Client: The target is the PTS system N-acetylglucosamine-specific transporter subunit IICBA from Pasteurellaceae, possibly one domain of it: MFFSKKESETISPYLKEQAKNLLDAVGGKENLTGINACITRLRLDIADFSKVNHQKLVDLGSKGNVRVGENQLQIILGKSADKIAQIMKTL

The starting nanobody, numbered sequentially along the chain, is: QVQLQESGGGLVQPGGSLRLSCAASGFTFRDYLMSWVRQAPGEGREWVSSISLRGSYTWYADSVKGRFTIARDNVKNTLYLLMDSLKSDDTAVYYCAKFSLDEDDDLTYYWGQGTQVTVSS

Structure prediction before any mutation:
């Protein structure tokens, strides 16, 4: 009880700010044509890859930035990737 | 085994300053975002501040922005919180926090035992 529910309420403001930081690192929401996630990866469809700051993503905790196909960037974040994607959609 | 040990708390007067430290061991400190959280008597835990892996990016709760500074030393595996212009509302136990993303619940984190900060006139 002590760790799971209180940690969730504590982590929500942290995750909101982290989602904002990650969004800035990929050029802002206007640079995204799709926002999805799978278990540990944030999957972003990118309009202009020149706006992606890979070093900032790594400093913000990305364990890898993988370009898939022409326009998708996958950011390996861990199990919080789905919550971050959901938050990004609301920003 | 993740170990986080906070120190540097104490009793100070309003307007005073404190520097908190957190010694980290049992994990590769430089590979993780680190945070401070606090818990006032009778309240839930409140996120205070976070710092990126290399320290290039820091962010703060509105209640402490402009007064607190988070820093890290990746050589000494130590997290810091420099607190200035302290107010009675800052009275709390302060915890160093490391988030783990590999558990069944992706919102779990590791916390130290905390260090008490008391601001009273």
């Amino acid at each position: 009880m002590f760790f799971s529910k209180k940690e969730s309420e504590t982590i929500s403001p942290y995750l909101k700010e982290q989602a904002k930081n990650l969004l800035d690192a990929v050029g802002g929401k206007e640079n995204l044509t799709g926002i999805n996630a799978c278990i540990t990866r944030l999957r972003l469809d990118i309009a202009d890859f020149s706006k992606v700051n890979h070093q900032k993503l790594v400093d913000l905790g990305s364990k890898g930035n993988v370009r898939v196909g022409e326009n998708q960037l996958q950011i390996i974040l861990g199990k919080s990737a789905d919550k971050i994607a959901q938050i990004m959609k609301t920003l | 085994q993740v170990q986080l040990q906070e120190s540097g708390g104490g009793l100070v007067q309003p307007g005073g300053s404190l520097r908190l430290s957190c010694a980290a061991s049992g994990f590769t400190f430089r590979d993780y975002l680190m945070s401070w959280v606090r818990q006032a008597p009778g309240e839930g835990r409140e996120w205070v501040s976070s710092i990126s892996l290399r320290g290039s990016y820091t962010w703060y709760a509105d209640s402490v922005k402009g007064r607190f500074t988070i820093a890290r030393d990746n050589v000494k595996n130590t997290l810091y919180l420099l607190m200035d212009s302290l107010k009675s509302d800052d009275t709390a136990v302060y915890y160093c926090a490391k988030f783990s993303l590999d558990e069944d619940d992706d919102l779990t984190y590791y916390w130290g035992q905390g260090t008490q900060v008391t601001v009273s006139s």

Consultant: Every structure and binding effect here is a computational prediction, not a measurement.

Client: The first mutant changes the binder's Y to F at position 57 and D to Y at position 105. What happens?

Consultant: Predicted binding is much weaker. Y57 in CDR2 originally rests against target K56 and D59, while D105 in CDR3 has no steady partner. The mutant cannot be placed reliably, so contacts cannot explain the loss.

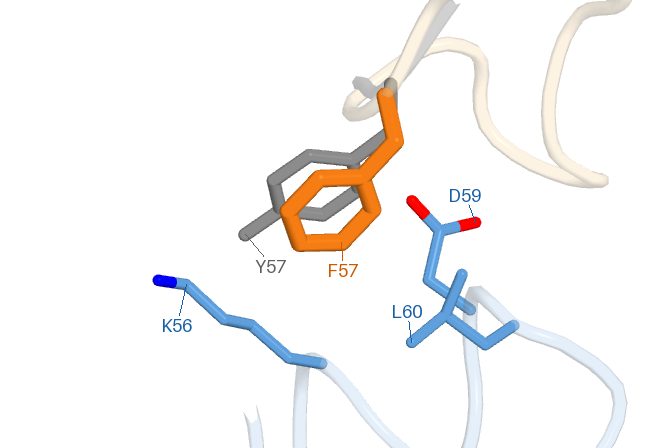
Y to F at binder position 57, with the old side chain gray, the new one orange, and target K56, D59 and L60 blue. Dashes in these pictures mark polar contacts in a single prediction; a bond that most other predictions lack is treated as absent in the text.

Client: What about Y to H at position 57 with W to D at position 59?

Consultant: The calculation strongly disfavors it and finds no dependable arrangement. Binder W59 lies against target E17 and L60. Aspartate removes that broad ring and could repel E17, though the histidine may also contribute.

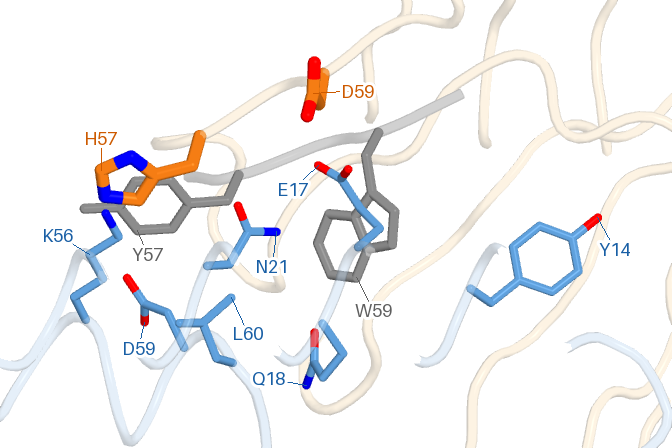
W to D at binder position 59 and Y to H at position 57, near target E17, K56, D59 and L60.

Client: And L to Y at both positions 33 and 101?

Consultant: That is predicted to be very damaging. L33 in CDR1 touches target L60, and L101 in CDR3 shares a backbone hydrogen bond with target K79. The larger rings may crowd these sites, but their placement is uncertain.

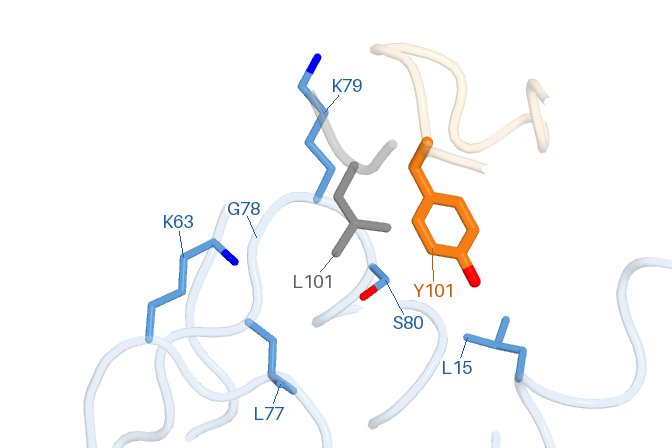
L to Y at binder position 101, near target K63, G78 and K79.

Client: Next is S to I at position 50, S to N at position 52 and Y to F at position 109.

Consultant: Predicted binding is far weaker, with no trustworthy pose. In the starting design, binder S50 meets target Y14, S52 hydrogen-bonds to target D59, and Y109 touches target I11. Perhaps the serine sites have little spare room.

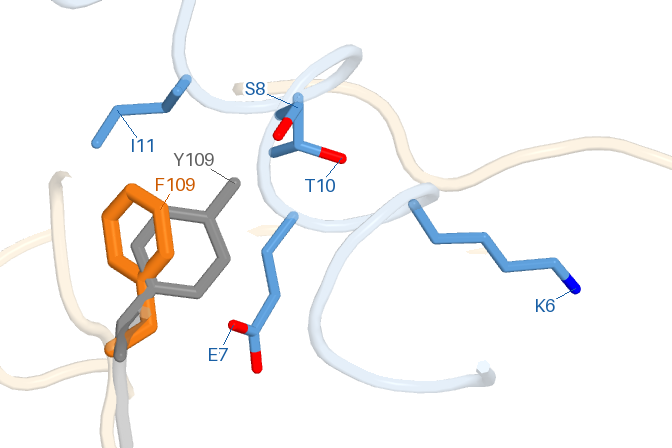
Y to F at binder position 109, laid onto the earlier design's pose near target E7, T10 and I11.

Client: How about L to H at position 33, S to N at position 52 and S to R at position 56?

Consultant: It is heavily disfavored by the calculation, and no clear binding mode emerges. Binder S56 only grazes target D59, so I suspect the disturbance of L33's nonpolar contact with target L60 or S52's hydrogen bond.

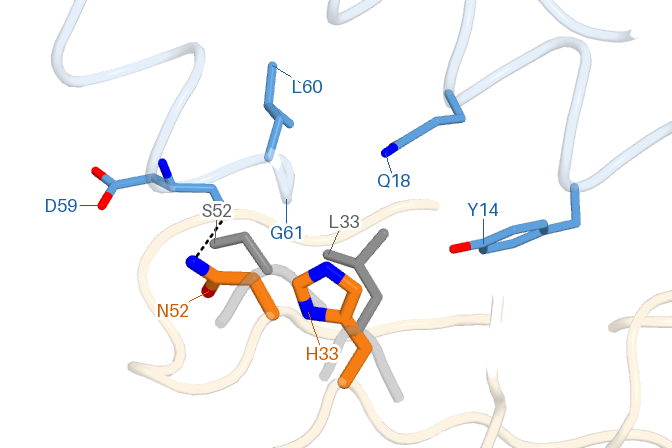
L to H at binder position 33 and S to N at position 52, near target D59 and L60.

Client: What comes of R to S at position 54 with Y to F at position 109?

Consultant: Predicted binding is much stronger, and this becomes the reference, the design that subsequent mutants build on and are compared with. Binder S54 keeps arginine's backbone hydrogen bond to target D59 and adds one from its side chain, while position 109 loses steady contact with target I11. A hydroxyl suits a carboxylate, so serine plausibly helps, but neither substitution is isolated.

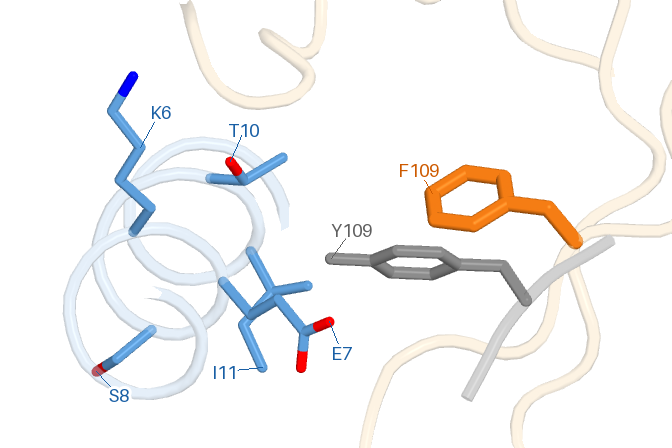
Y to F at binder position 109, near target E7, T10 and I11.

Client: Now take L to F at position 53, S to G at position 54 and D to N at position 105.

Consultant: The calculation strongly disfavors this mutant and cannot settle its position. In the reference, L53 and S54 both hydrogen-bond to target D59, while D105 has no stable contact. Glycine removes the hydroxyl and may loosen CDR2, though the phenylalanine could also interfere.

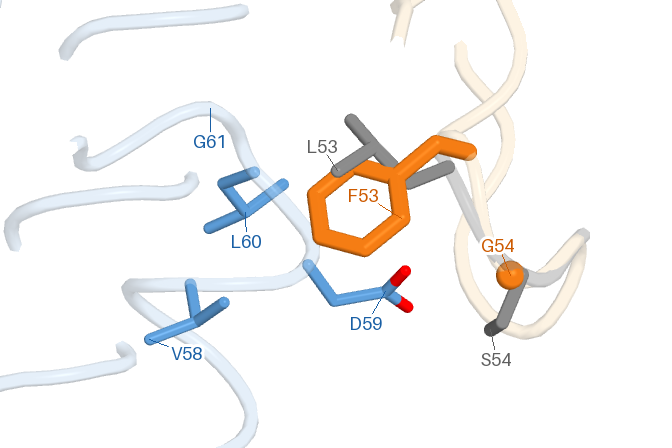
L to F at binder position 53 and S to G at position 54, laid onto the earlier design's pose near target V58, D59 and G61.

Client: And S to H at position 52 with F to L at position 99?

Consultant: The pair is predicted to be severely damaging, leaving no reliable pose. F99 in CDR3 normally touches target Y14. A bulky histidine may not fit where binder S52 bonds to target D59.

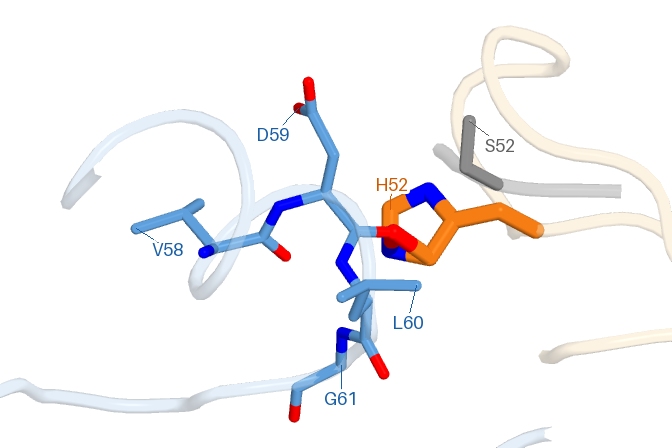
S to H at binder position 52, near target D59 and L60.

Client: What if F to L at position 99 comes with D to S at position 31?

Consultant: That is predicted to be advantageous and becomes the reference. Binder L99 still meets target Y14, and position 31 has no steady contact before or after. Binder L33 gains target G61, while W59 loses target N21. These shifts do not clearly explain the gain, but the result points to histidine as the previous mutant's problem.

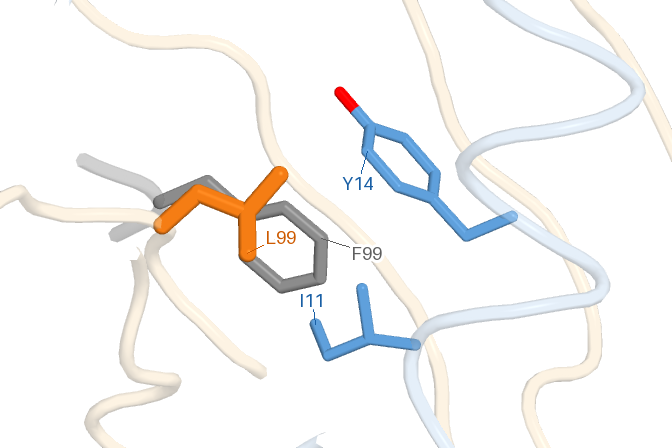
F to L at binder position 99, near target I11 and Y14.

Client: Next, L to I at position 33, S to K at position 56 and T to V at position 108.

Consultant: The calculation favors it, so all three enter the reference. Binder I33 keeps target L60 but loses G61, and K56, like serine, only brushes target D59. Unlike threonine, V108 settles against target F3, plausibly because a methyl suits that ring better than a hydroxyl. Elsewhere, binder K65 gains a salt bridge to target E17, W59 regains target N21, and L107 reaches target Y14. The credit cannot be divided.

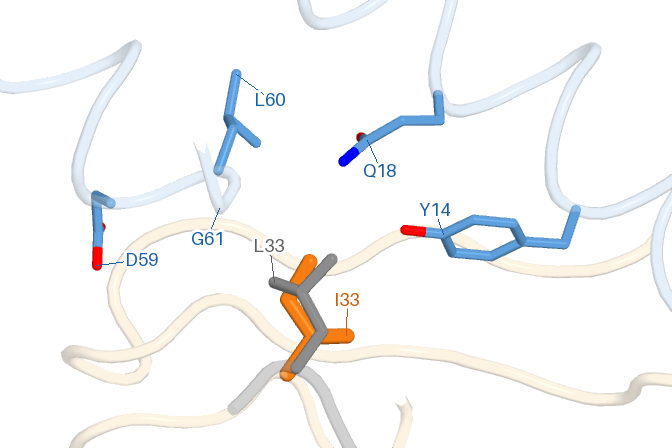
L to I at binder position 33, near target L60 and G61.

Client: How does S to K at position 54 fare with D to Q at position 106?

Consultant: Predicted binding is weaker. Binder K54 touches target D59 and keeps the backbone bond, but the side-chain hydrogen bond disappears. That may outweigh Q106's closer contact with target K79 and L107's new one with target S80. An opposite charge need not replace a well-placed hydroxyl.

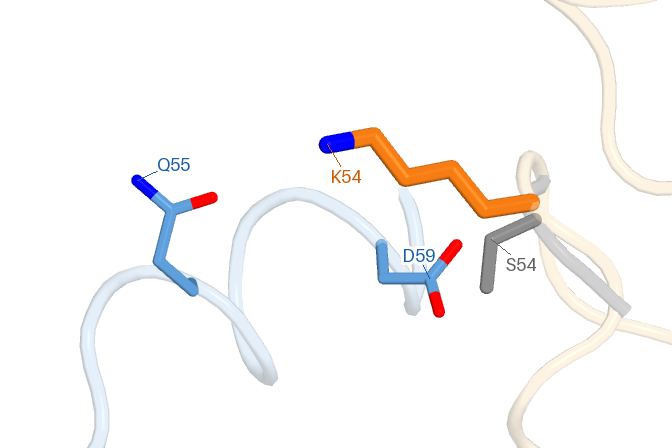
S to K at binder position 54, near target Q55 and D59.

Client: And Y to F at position 57 with F to Y at position 109?

Consultant: It is strongly disfavored by the calculation. Binder F57 retains tyrosine's contacts with target K56 and D59. In the current reference, F109 lies against target T10 and I11, whereas Y109 holds neither steadily. That patch may prefer a less polar ring, although losing the hydroxyl at position 57 could matter too.

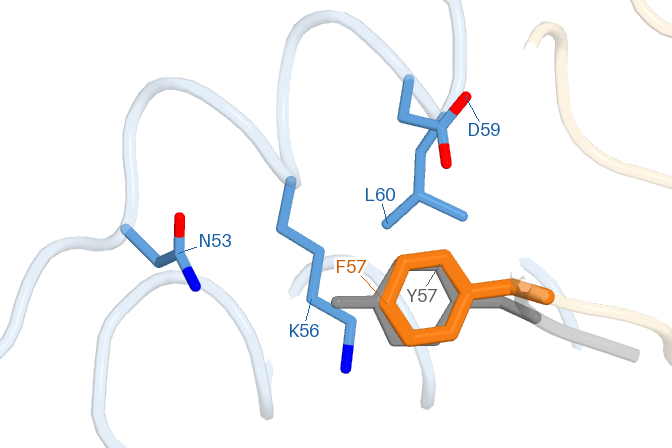
Y to F at binder position 57, near target N53, K56 and D59.

Client: Consider D to Q at position 104, L to Y at position 107 and Y to W at position 110.

Consultant: These CDR3 substitutions are together predicted to be damaging. Binder Q104 keeps the backbone bond to target K79. Y107 trades target Y14 for I11, L15, S80 and a hydrogen bond to the L77 backbone, while binder position 110 moves from target F2 to F3. Losing Y14 may matter, but the contacts give no clear explanation.

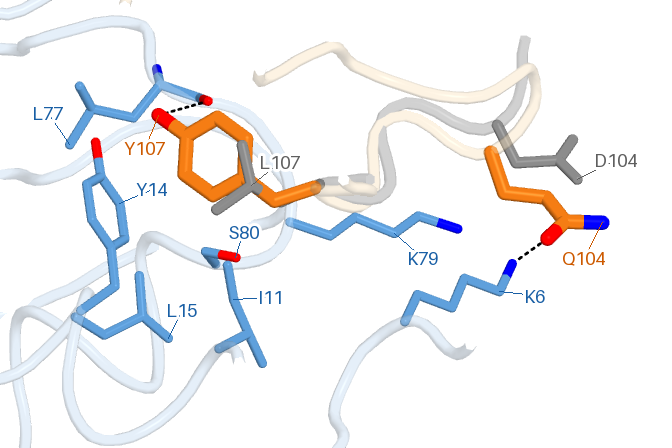
L to Y at binder position 107 and D to Q at position 104, near target Y14, L77 and K79.

Client: What about K to N at position 56 and F to M at position 109?

Consultant: Predicted binding is weaker. Binder position 56 still only skims target D59. M109 keeps target T10 and I11 and adds a backbone bond to target S4. Binder R45 also gains a salt bridge to target E7, and L107 reaches target I11, so the contacts leave this loss unexplained.

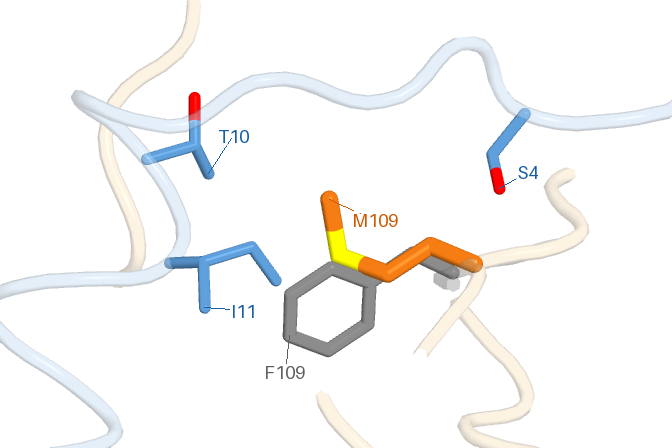
F to M at binder position 109, near target S4, T10 and I11.

Client: Now L to T at position 53, Y to F at position 57 and L to G at position 107.

Consultant: The calculation disfavors this heavily, and the pose shifts. Binder T53 still bonds to target D59 and F57 keeps its neighbors, but G107 gives up target Y14 and merely grazes F3 and K79. In the framework, W47 loses target T10, D62 and K65 leave target E17, and R45 pairs with target E7. Removing the leucine side chain may help unseat the binder.

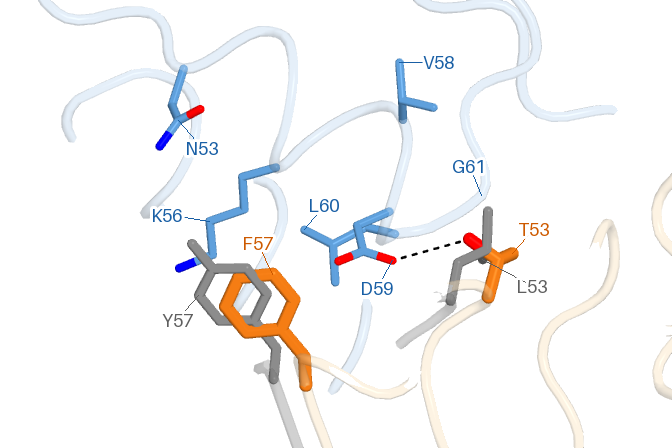
L to T at binder position 53 and Y to F at position 57, near target K56 and D59.

Client: And I to D at position 33, Y to D at position 57 and W to Y at position 59?

Consultant: Predicted binding is far weaker, with no credible placement. In the reference, I33 touches target L60, Y57 touches target K56 and D59, and W59 spans target Y14, E17, Q18, N21 and L60. The smaller ring probably covers less, and the new negative charges seem ill suited to target L60 and D59.

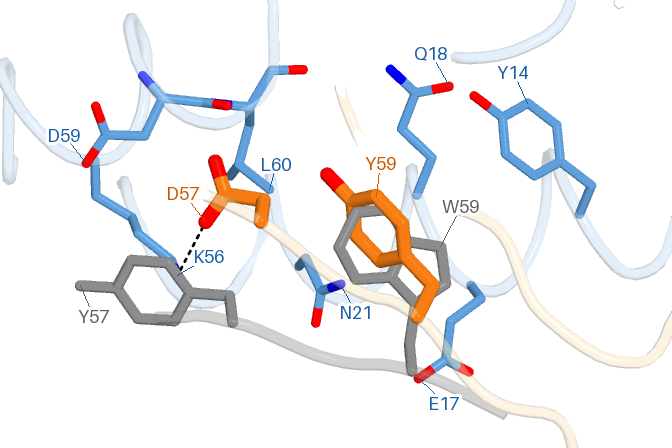
W to Y at binder position 59 and Y to D at position 57, near target Y14, E17, D59 and L60.

Client: How about L to K at position 53 with S to T at position 54?

Consultant: It is predicted to be tolerated, with essentially no change, so the reference stays. Binder K53 preserves the backbone bonds to target D59 and adds a hydrogen bond to the backbone of target V58. T54 retains serine's bonds to D59, supporting the idea that a small hydroxyl-bearing residue suits this site.

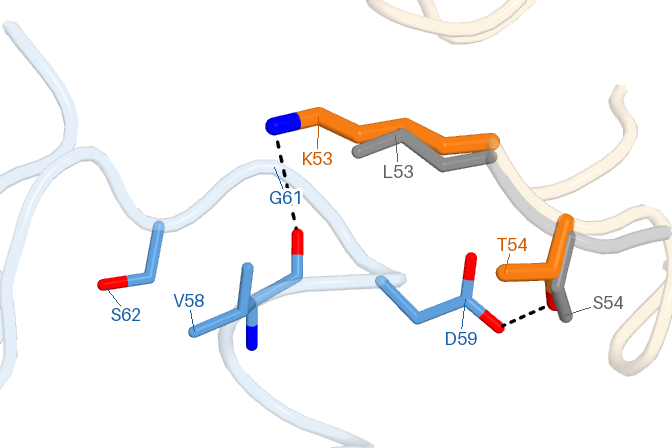
L to K at binder position 53 and S to T at position 54, near target V58 and D59.

Client: Which design comes out best overall?

Consultant: The tenth mutant, with much stronger predicted binding than the start. It carries S31, I33, S54, K56, L99, V108 and F109, and its interface is modelled with confidence: QVQLQESGGGLVQPGGSLRLSCAASGFTFRSYIMSWVRQAPGEGREWVSSISLSGKYTWYADSVKGRFTIARDNVKNTLYLLMDSLKSDDTAVYYCAKLSLDEDDDLVFYWGQGTQVTVSS

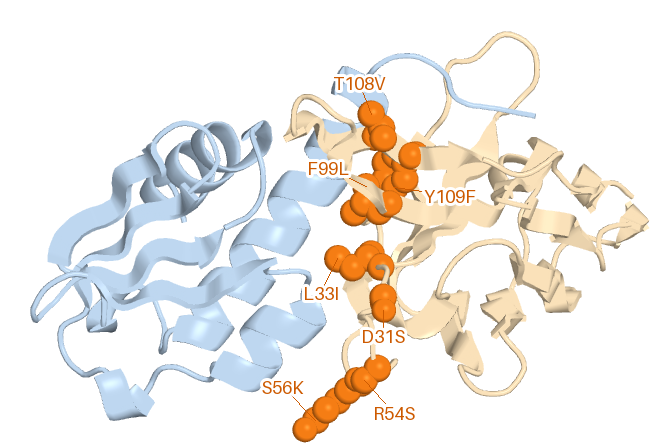
The whole final complex, with the target pale blue, the binder pale orange and side chains that differ from the start as orange spheres.

Client: So what does this target want from a binder?

Consultant: The predictions favor a CDR2 that surrounds target D59 with hydrogen bonds, from serine at position 52, the backbone at 53, and serine or threonine at 54. Beside these, they favor keeping binder Y57 against target K56 and D59, and W59 across the helix bearing target Y14 and E17.

They also favor nonpolar contacts: binder I33 on target L60, L99 and L107 on target Y14, V108 on target F3, and F109 on target T10 and I11. The framework adds W47 against that helix and K65 paired with target E17.

Mutants are disfavored when they enlarge binder position 52, remove the hydroxyl at 54, replace Y57, W59 or L107, or put an aromatic or charged residue at 33. Since the substitutions always come in groups, each of these preferences remains an inference.